# Minibinder mutations at the surface of a LuxR-family regulator

The target is a two-component transcriptional regulator of the LuxR family.

Target sequence: MEHETHAHTAQAAPPHAAATRGAPAVRVVIAEDSVLLREGLTRLLTDRGHHVVAGVGDADALLETIGDLAAQDDLPDVVVADVRMPPTHTDEGVRAAVRLRREHPGLGVLVLSQYVEERYATELLAGNSRGVGYLLKDRVAEVREFVDAVVRVAGGGTALDPEVVAQLLGRSRKQDVLAGLTPREREVLGLMAEGRTNSAIARQLVVSDGAVEKHVSNIFLKLGLSPSDGDHRRVLAVLTYLES

Starting binder sequence: NFEELSKKEKLKVLRKRFEEFMKAADEIEDLLEEAGVSDEDIEKVIDIFHGIINLFWKAEWKIEREN

Modelled complex:
């Protein structure tokens, strides 16, 4: 049982002159299971004149804390959340962030990730990029940049790590390479990339082997793969799909 | 020595030293303020402390990546 999930009370330290004159203090909730990181982030923010109103160690505690604050008409300006948190350390923070954005449109959410995970960036940005951020954890070592991102997201802006932006732009270009395929051809190519035979694909799609062979032939044609190297065309098509 | 410790033991040592550092940093800031050190110079000290905090974070991350 987590002893301090809701008991983490950020004590108000005296504001240092580092807080920007004329800029409002930002109220922050931190969701991070690493005590070192959570305490360090709290220190970085409070030393810059901001308020960490709660720190929690998992996504369920985050949702409960935000729900309690909302019931008191006391929402924070921004949540800073790790992508991966207990119990599975997979995507609990992103799922919570998406839910919080839907339930509280004015609440900023800044997600921290150890690696660029394009699917999470896409999921967070779906519909609306206002009040959302996605930074790599290494970026927090740039204290000024991190604090600026927190303030920007709290004010309804967007803060994306340059490496996240680069990955998103690369995905857009990969999709252009496959744009000539029909939805069915794209589905067939995806199953080919899983290592399935044409017969296995036919069974899964409930079509004849001949229909799958026709889709595969059309895929090769549309990808510009030459029949003269036919023994390797399947591998090349799969590589095009995975690289795209 | 430290390099001979398990991952779990290394993290425990790092956390303990981090807590000790955070406590010492608070005491130093209070002392400097009481001694009349300028706000500008105290801000420089705070920036140094933030750099040390980040090094603790980097160390934790490196240890967690060990097998």
């Amino acid at each position: 049982m987590e002893h301090e999930t809701h008991a983490h009370t950020a004590q108000a330290a005296p504001p240092h002159a580092a807080a920007t004159r004329g800029a409002p203090a930002v109220r922050v909730v931190i969701a991070e299971d690493s005590v070192l990181l959570r305490e360090g982030l709290t220190r970085l923010l409070t030393d810059r004149g901001h308020h960490v109103v709660a720190g929690v160690g998992d996504a369920d505690a985050l949702l409960e804390t935000i729900g309690d604050l909302a019931a008191q008409d006391d929402l924070p300006d921004v949540v800073v959340a790790d992508v991966r948190m207990p119990p599975t350390h997979t995507d609990e923070g992103v799922r919570a962030a998406v839910r919080l954005r839907r339930e509280h449109p004015g609440l900023g959410v800044l997600v921290l990730s150890q690696y660029v995970e394009e699917r999470y960036a896409t999921e967070l940005l779906a519909g609306n990029s206002r009040g959302v951020g996605y930074l790599l954890k290494d970026r927090v070592a740039e204290v000024r940049e991190f604090v600026d991102a927190v303030v920007r997201v709290a004010g309804g802006g967007t803060a994306l790590d340059p490496e996240v932006v680069a990955q998103l732009l690369g995905r857009s270009r990969k999709q252009d390479v496959l744009a000539g395929l029909t939805p069915r051809e794209r589905e067939v190519l995806g199953l080919m990339a899983e290592g399935r035979t044409n017969s296995a694909i036919a069974r899964q799609l409930v079509v004849s082997d001949g229909a799958v062979e026709k889709h595969v032939s059309n895929i090769f044609l549309k990808l510009g793969l030459s029949p003269s190297d036919g023994d390797h065309r399947r591998v090349l098509a799969v590589l095009t799909y995975l690289e795209s | 020595n430290f390099e001979e410790l398990s991952k779990k033991e290394k993290l425990k040592v790092l956390r303990k030293r981090f807590e000790e550092f955070m406590k010492a940093a608070d005491e130093i800031e209070d002392l400097l303020e009481e001694a009349g050190v300028s706000d500008e110079d105290i801000e420089k000290v705070i920036d140094i402390f933030h750099g040390i905090i980040n090094l603790f974070w980097k160390a934790e991350w490196k240890i967690e990546r060990e097998n």

All structures and binding outcomes here are computed predictions, and none has been measured.

## Helix 2 and its neighbours on helix 1

Does the candidate with W57N and E60W lose affinity for the target? Yes, predicted affinity falls far below that of the starting design, which serves as the baseline. On binder helix 2, W57 lies against target L37, L41 and V140, while E60 hydrogen-bonds to target S34 and touches L36. The mutations remove both a large hydrophobic ring and a carboxylate, and the candidate cannot be placed reliably on the target. Either loss could be responsible.

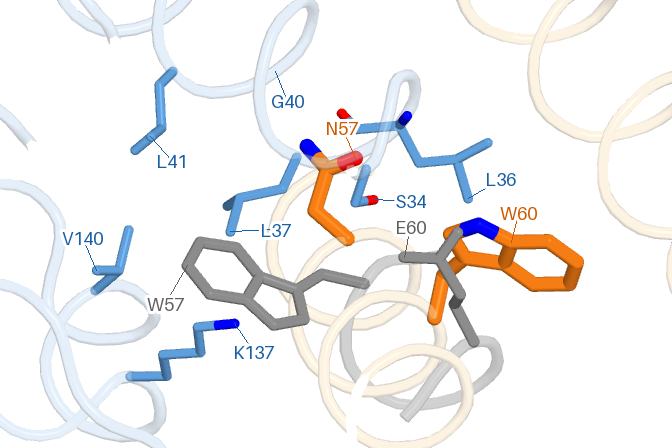
W57N and E60W overlaid on the baseline pose near target S34, L36, L37, L41 and V140, with old side chains gray, new ones orange and target residues blue. Only one of the repeated predictions is pictured each time, with dashes for its possible hydrogen bonds; a bond that most other predictions lack is treated as absent in the text.

Does binding rise after I53K and W61H? No, it is predicted to fall sharply. In the baseline, binder I53 rests against target R43, and binder W61 against Q114 in a target loop. The candidate has no dependable binding position. A lysine beside the positive R43 may be repelled, but its effect cannot be separated from that of the smaller ring at position 61.

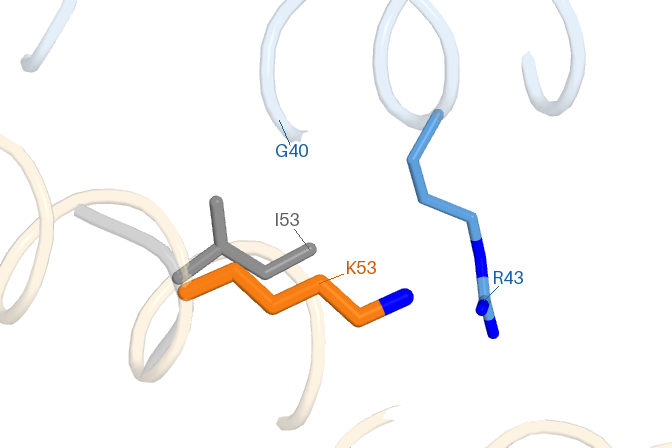
I53K overlaid on the baseline pose, with target G40 and R43.

Will R15M and F56A let the binder engage the target more strongly? No, much less strongly, according to the prediction. R15 on binder helix 1 contacts target L36, which F56 on helix 2 only grazes. The new arrangement is too uncertain to read, and the old contacts alone do not explain so large a drop.

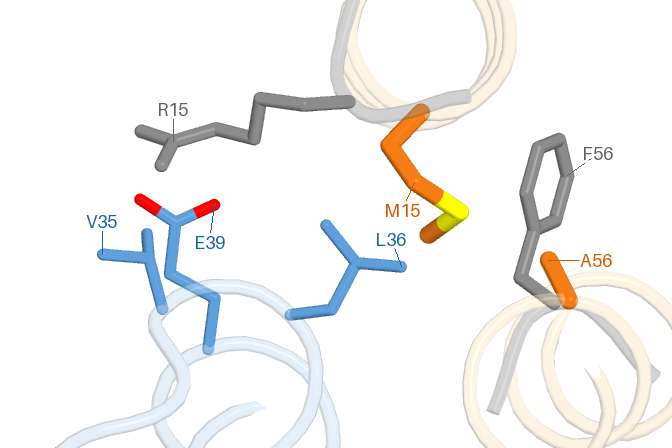
R15M and F56A overlaid on the baseline pose, with target V35, L36 and E39.

Does the candidate with M22W and E43V lose affinity? Yes, the computed loss is large. Binder M22 lies along target R43, and binder E43 touches target A18, but the candidate finds no clear place to sit. A rigid tryptophan may fit poorly where a flexible methionine lay, although E43V could also contribute.

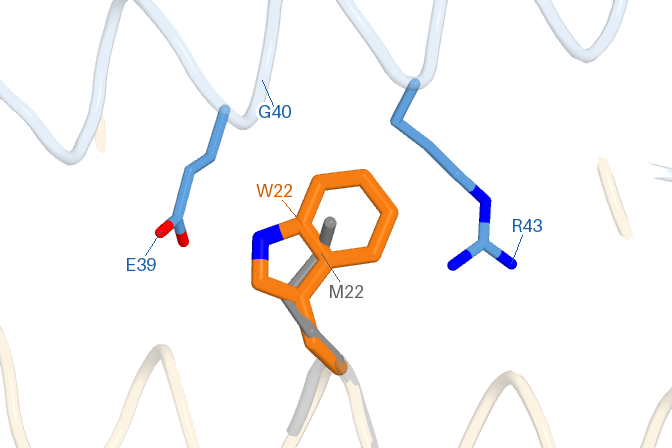
M22W overlaid on the baseline pose, with target E39, G40 and R43.

Does binding rise after F18Y and E60Y? No, modelled binding falls steeply. Both original binder residues touch target L36, and E60 also makes the hydrogen bond to target S34. The candidate's contacts cannot be trusted, so the cause is open: the added hydroxyl at position 18 may be hard to bury, or tyrosine may be a poor substitute for the glutamate.

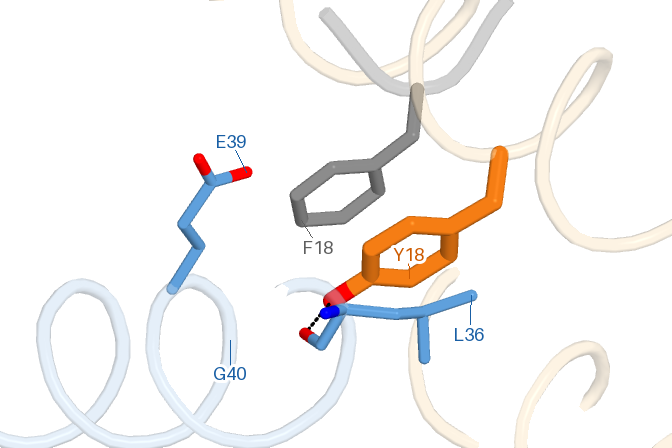
F18Y with target L36, E39 and G40.

Will I53L and E60A let the binder engage more strongly? No, it is expected to engage far less strongly, and its placement becomes uncertain. Leucine changes the branching of the side chain that meets target R43, while alanine cannot supply the side-chain hydrogen bond to target S34. Each replacement of binder E60 has fared badly, which suggests that the glutamate matters, though each came with another mutation.

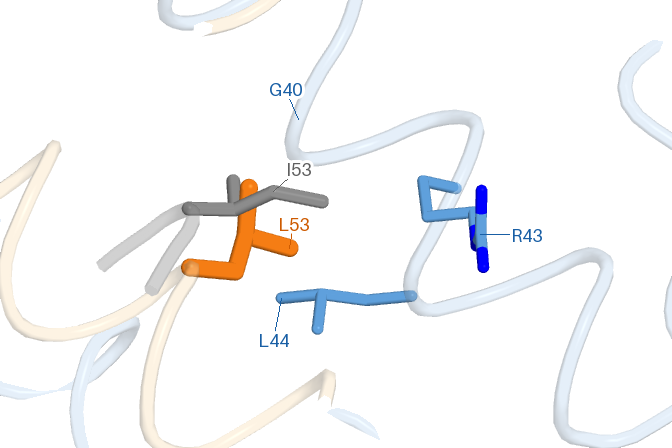
I53L with target G40, R43 and L44.

## Around target D47

Does the I46M candidate lose affinity? Yes, predicted affinity is lower. I46 on binder helix 2 sits against target H16 and D47, and with methionine there the complex is no longer well defined. This mutation stands alone and keeps the position hydrophobic, so the compact, branched shape of isoleucine probably matters.

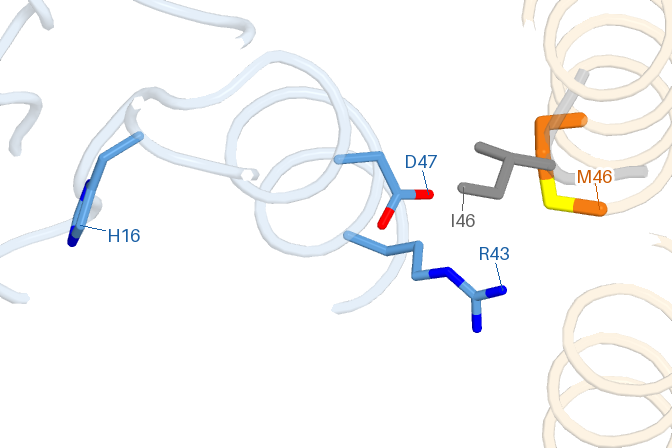
I46M with target H16, R43 and D47.

Does binding rise after E43L and H50I? No, the prediction shows a large fall. Binder H50 lies against target L44 and D47 and hydrogen-bonds to that aspartate, while binder E43 touches target A18. An isoleucine side chain cannot make the hydrogen bond. That is a plausible cost, but with paired mutations and no reliable model of the new interface, it remains an inference.

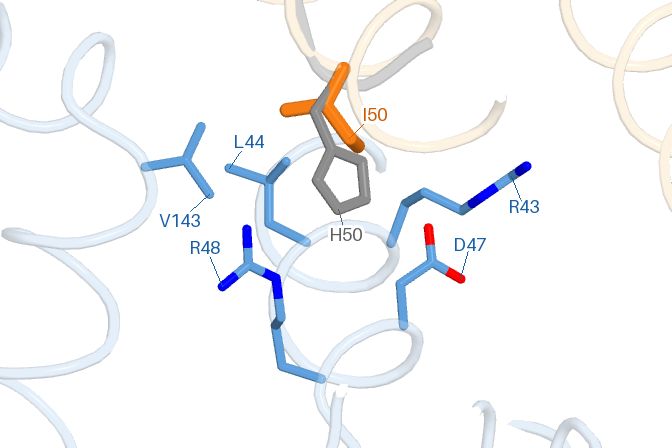
H50I overlaid on the baseline pose, with target R43, L44, D47, R48 and V143.

## The hydrophobic surface around target L36

Will L14F and I46M let the binder engage more strongly? No, modelled engagement is far weaker, with no settled position on the target. Binder L14 originally meets target L36, and I46 meets target H16 and D47. I46M alone does less harm, which suggests that the bulkier ring at position 14 adds a penalty. The starting design remains the baseline.

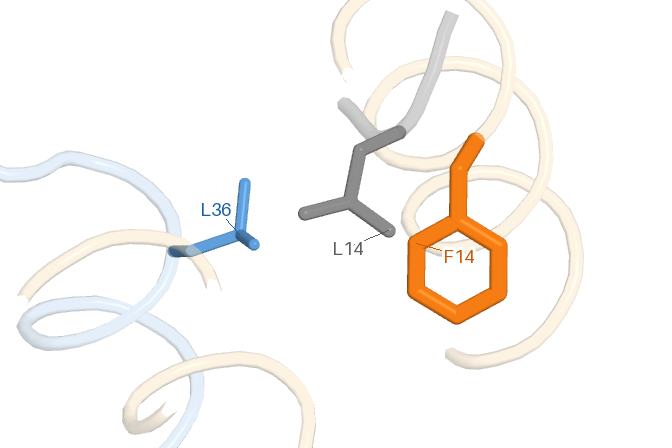
L14F overlaid on the baseline pose, with target L36.

Does the R15E candidate lose affinity? No, it gains a great deal of predicted affinity, and R15E joins the baseline. Where the arginine touches target L36, the glutamate reaches both V35 and L36. It forms no salt bridge with the target, so its own contacts explain little of such a large gain. One possibility is that reversing the charge relieves repulsion along a stretch of helix 1 rich in lysine and arginine, helping the binder seat itself.

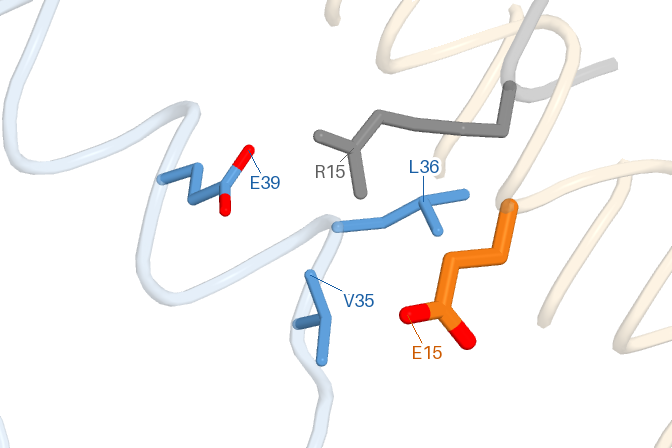
R15E with target V35, L36 and E39.

Does binding rise after N54A and W57F? Yes, it is predicted to rise, and both mutations are carried forward with R15E. Binder A54 keeps the asparagine's contact with target A141. F57 covers the same target residues as W57 does in the R15E design, namely L36, L37, G40, L41, L44 and V140, though it gives up a hydrogen bond to the L36 backbone.

Elsewhere, binder F18 now reaches target G40, and binder I53 reaches G40 and L44, while binder E15 and E60 lose contact with target L36. Glycine has no side chain to hold a partner away, so smaller residues may let the binder settle closer over G40. Neither mutation can be credited alone.

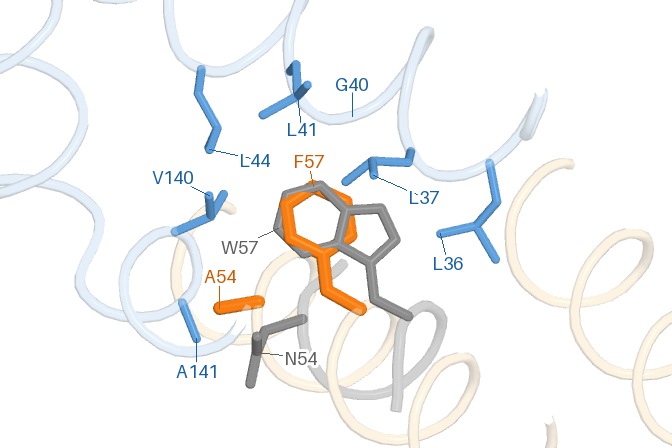
W57F and N54A with target L36, L37, G40, L41, L44, V140 and A141.

## Along the target helix at G40 and R43

Will D26I let the binder engage more strongly? No, less strongly in the prediction. D26 on binder helix 1 forms a salt bridge with target R43, whereas isoleucine only brushes that arginine. The likely cost is the loss of a charge pair with little packing in return, and the baseline keeps D26.

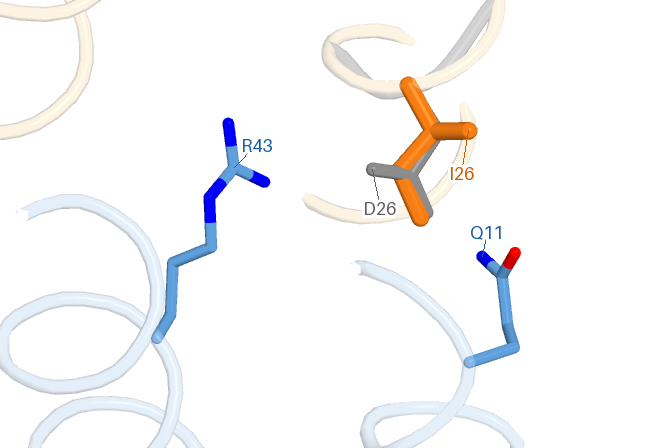
D26I with target Q11 and R43, the earlier binder overlaid on the candidate's pose.

Does the candidate with F18L and R65T lose affinity? Yes, computed affinity drops greatly. Binder F18 spans target L36 and G40, but leucine reaches only L36. Position 65 hardly meets target Q114 with either side chain.

Other contacts shift too. Binder L14 leaves target L36 as E15 returns to it, the binder M22 backbone hydrogen-bonds to target R43, and binder H50 meets target R48. Losing the ring over G40 seems the likelier cause of the drop, although R65T is not ruled out.

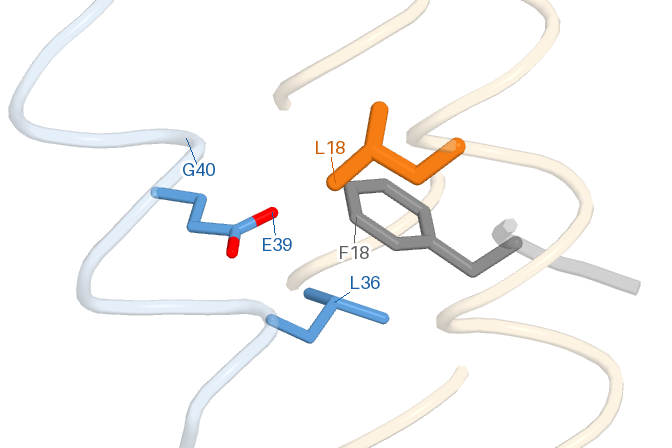
F18L with target L36, E39 and G40.

Does binding rise after D26S and F57V? No, predicted binding falls a long way. Serine replaces the salt bridge to target R43 with a glancing contact. Of the broad target patch under binder F57, valine retains only L37, and binder F18 also loses target G40. Both mutations probably hurt: phenylalanine can cover this patch in place of tryptophan, but valine appears too small.

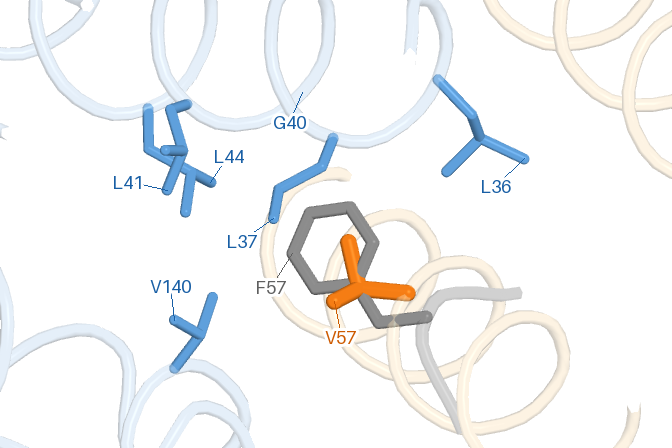
F57V with target L36, L37, G40, L41, L44 and V140.

Will E19M and E29L let the binder engage more strongly? Yes, it is predicted to engage more strongly, and both mutations enter the baseline. Binder E19 has no consistent target contact, whereas M19 lies against target E39. Binder E29 forms a salt bridge with target R43 but also sits near the negative target D47, and L29 merely skims R43. New packing and less negative charge beside the target's acidic residues may outweigh the lost salt bridge, particularly as binder D26 still pairs with R43. The share of each mutation is unknown.

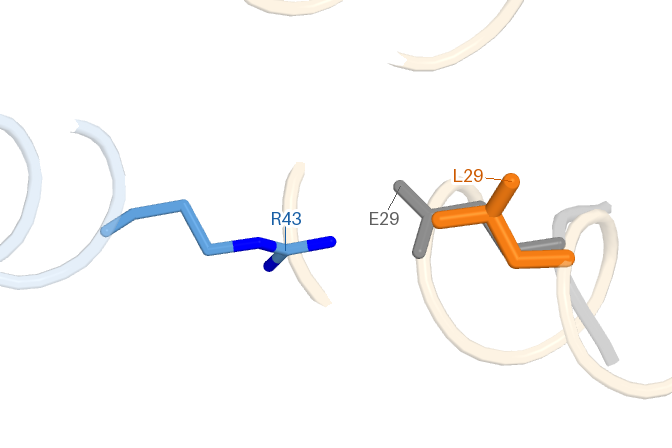
E29L with target R43.

## The whole interface

The best design in the series carries R15E, E19M, E29L, N54A and W57F. Its interface is modelled with confidence, and its predicted binding is far better than that of the starting design.

Final binder sequence: NFEELSKKEKLKVLEKRFMEFMKAADEILDLLEEAGVSDEDIEKVIDIFHGIIALFFKAEWKIEREN

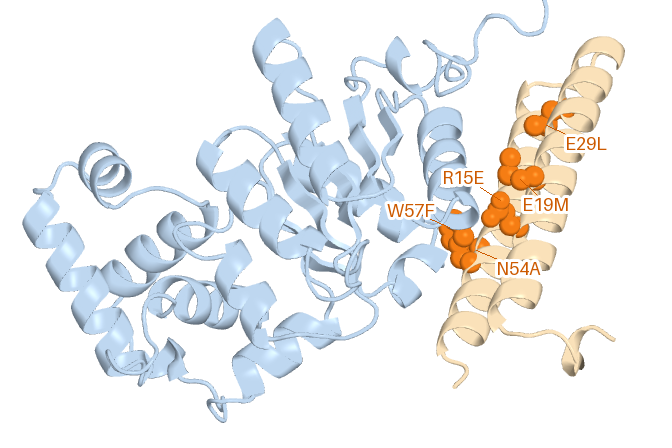
The final complex, with the target pale blue, the binder pale orange and side chains that differ from the start as orange spheres.

The predictions favor a binder that lays aromatic rings across the target helix around L36 and G40. Binder F57 covers the broadest patch, extending to target L44 and V140, with F18 and I53 also meeting G40. Around them, the favored binder has L14 against target L36, a glutamate at position 15 beside V35, a small A54 against A141, and W61 against K137 and V140. A branched isoleucine suits binder position 46 better than methionine.

The favored polar pairs are binder D26 with target R43, binder D47 with target R48, binder H50 with target D47, and binder E60 with target S34. Of these, only D26 is tested by a lone mutation. At binder positions 19 and 29, near the target's acidic residues, nonpolar side chains are jointly preferred to glutamates.

The predictions argue against removing the charge at position 26 and, less certainly because these mutations came in pairs, against replacing the rings at 18 and 57 with smaller nonaromatic residues, adding bulky rings at 14 or 22, placing a positive charge at 53, or giving up the hydrogen bonds at 50 and 60.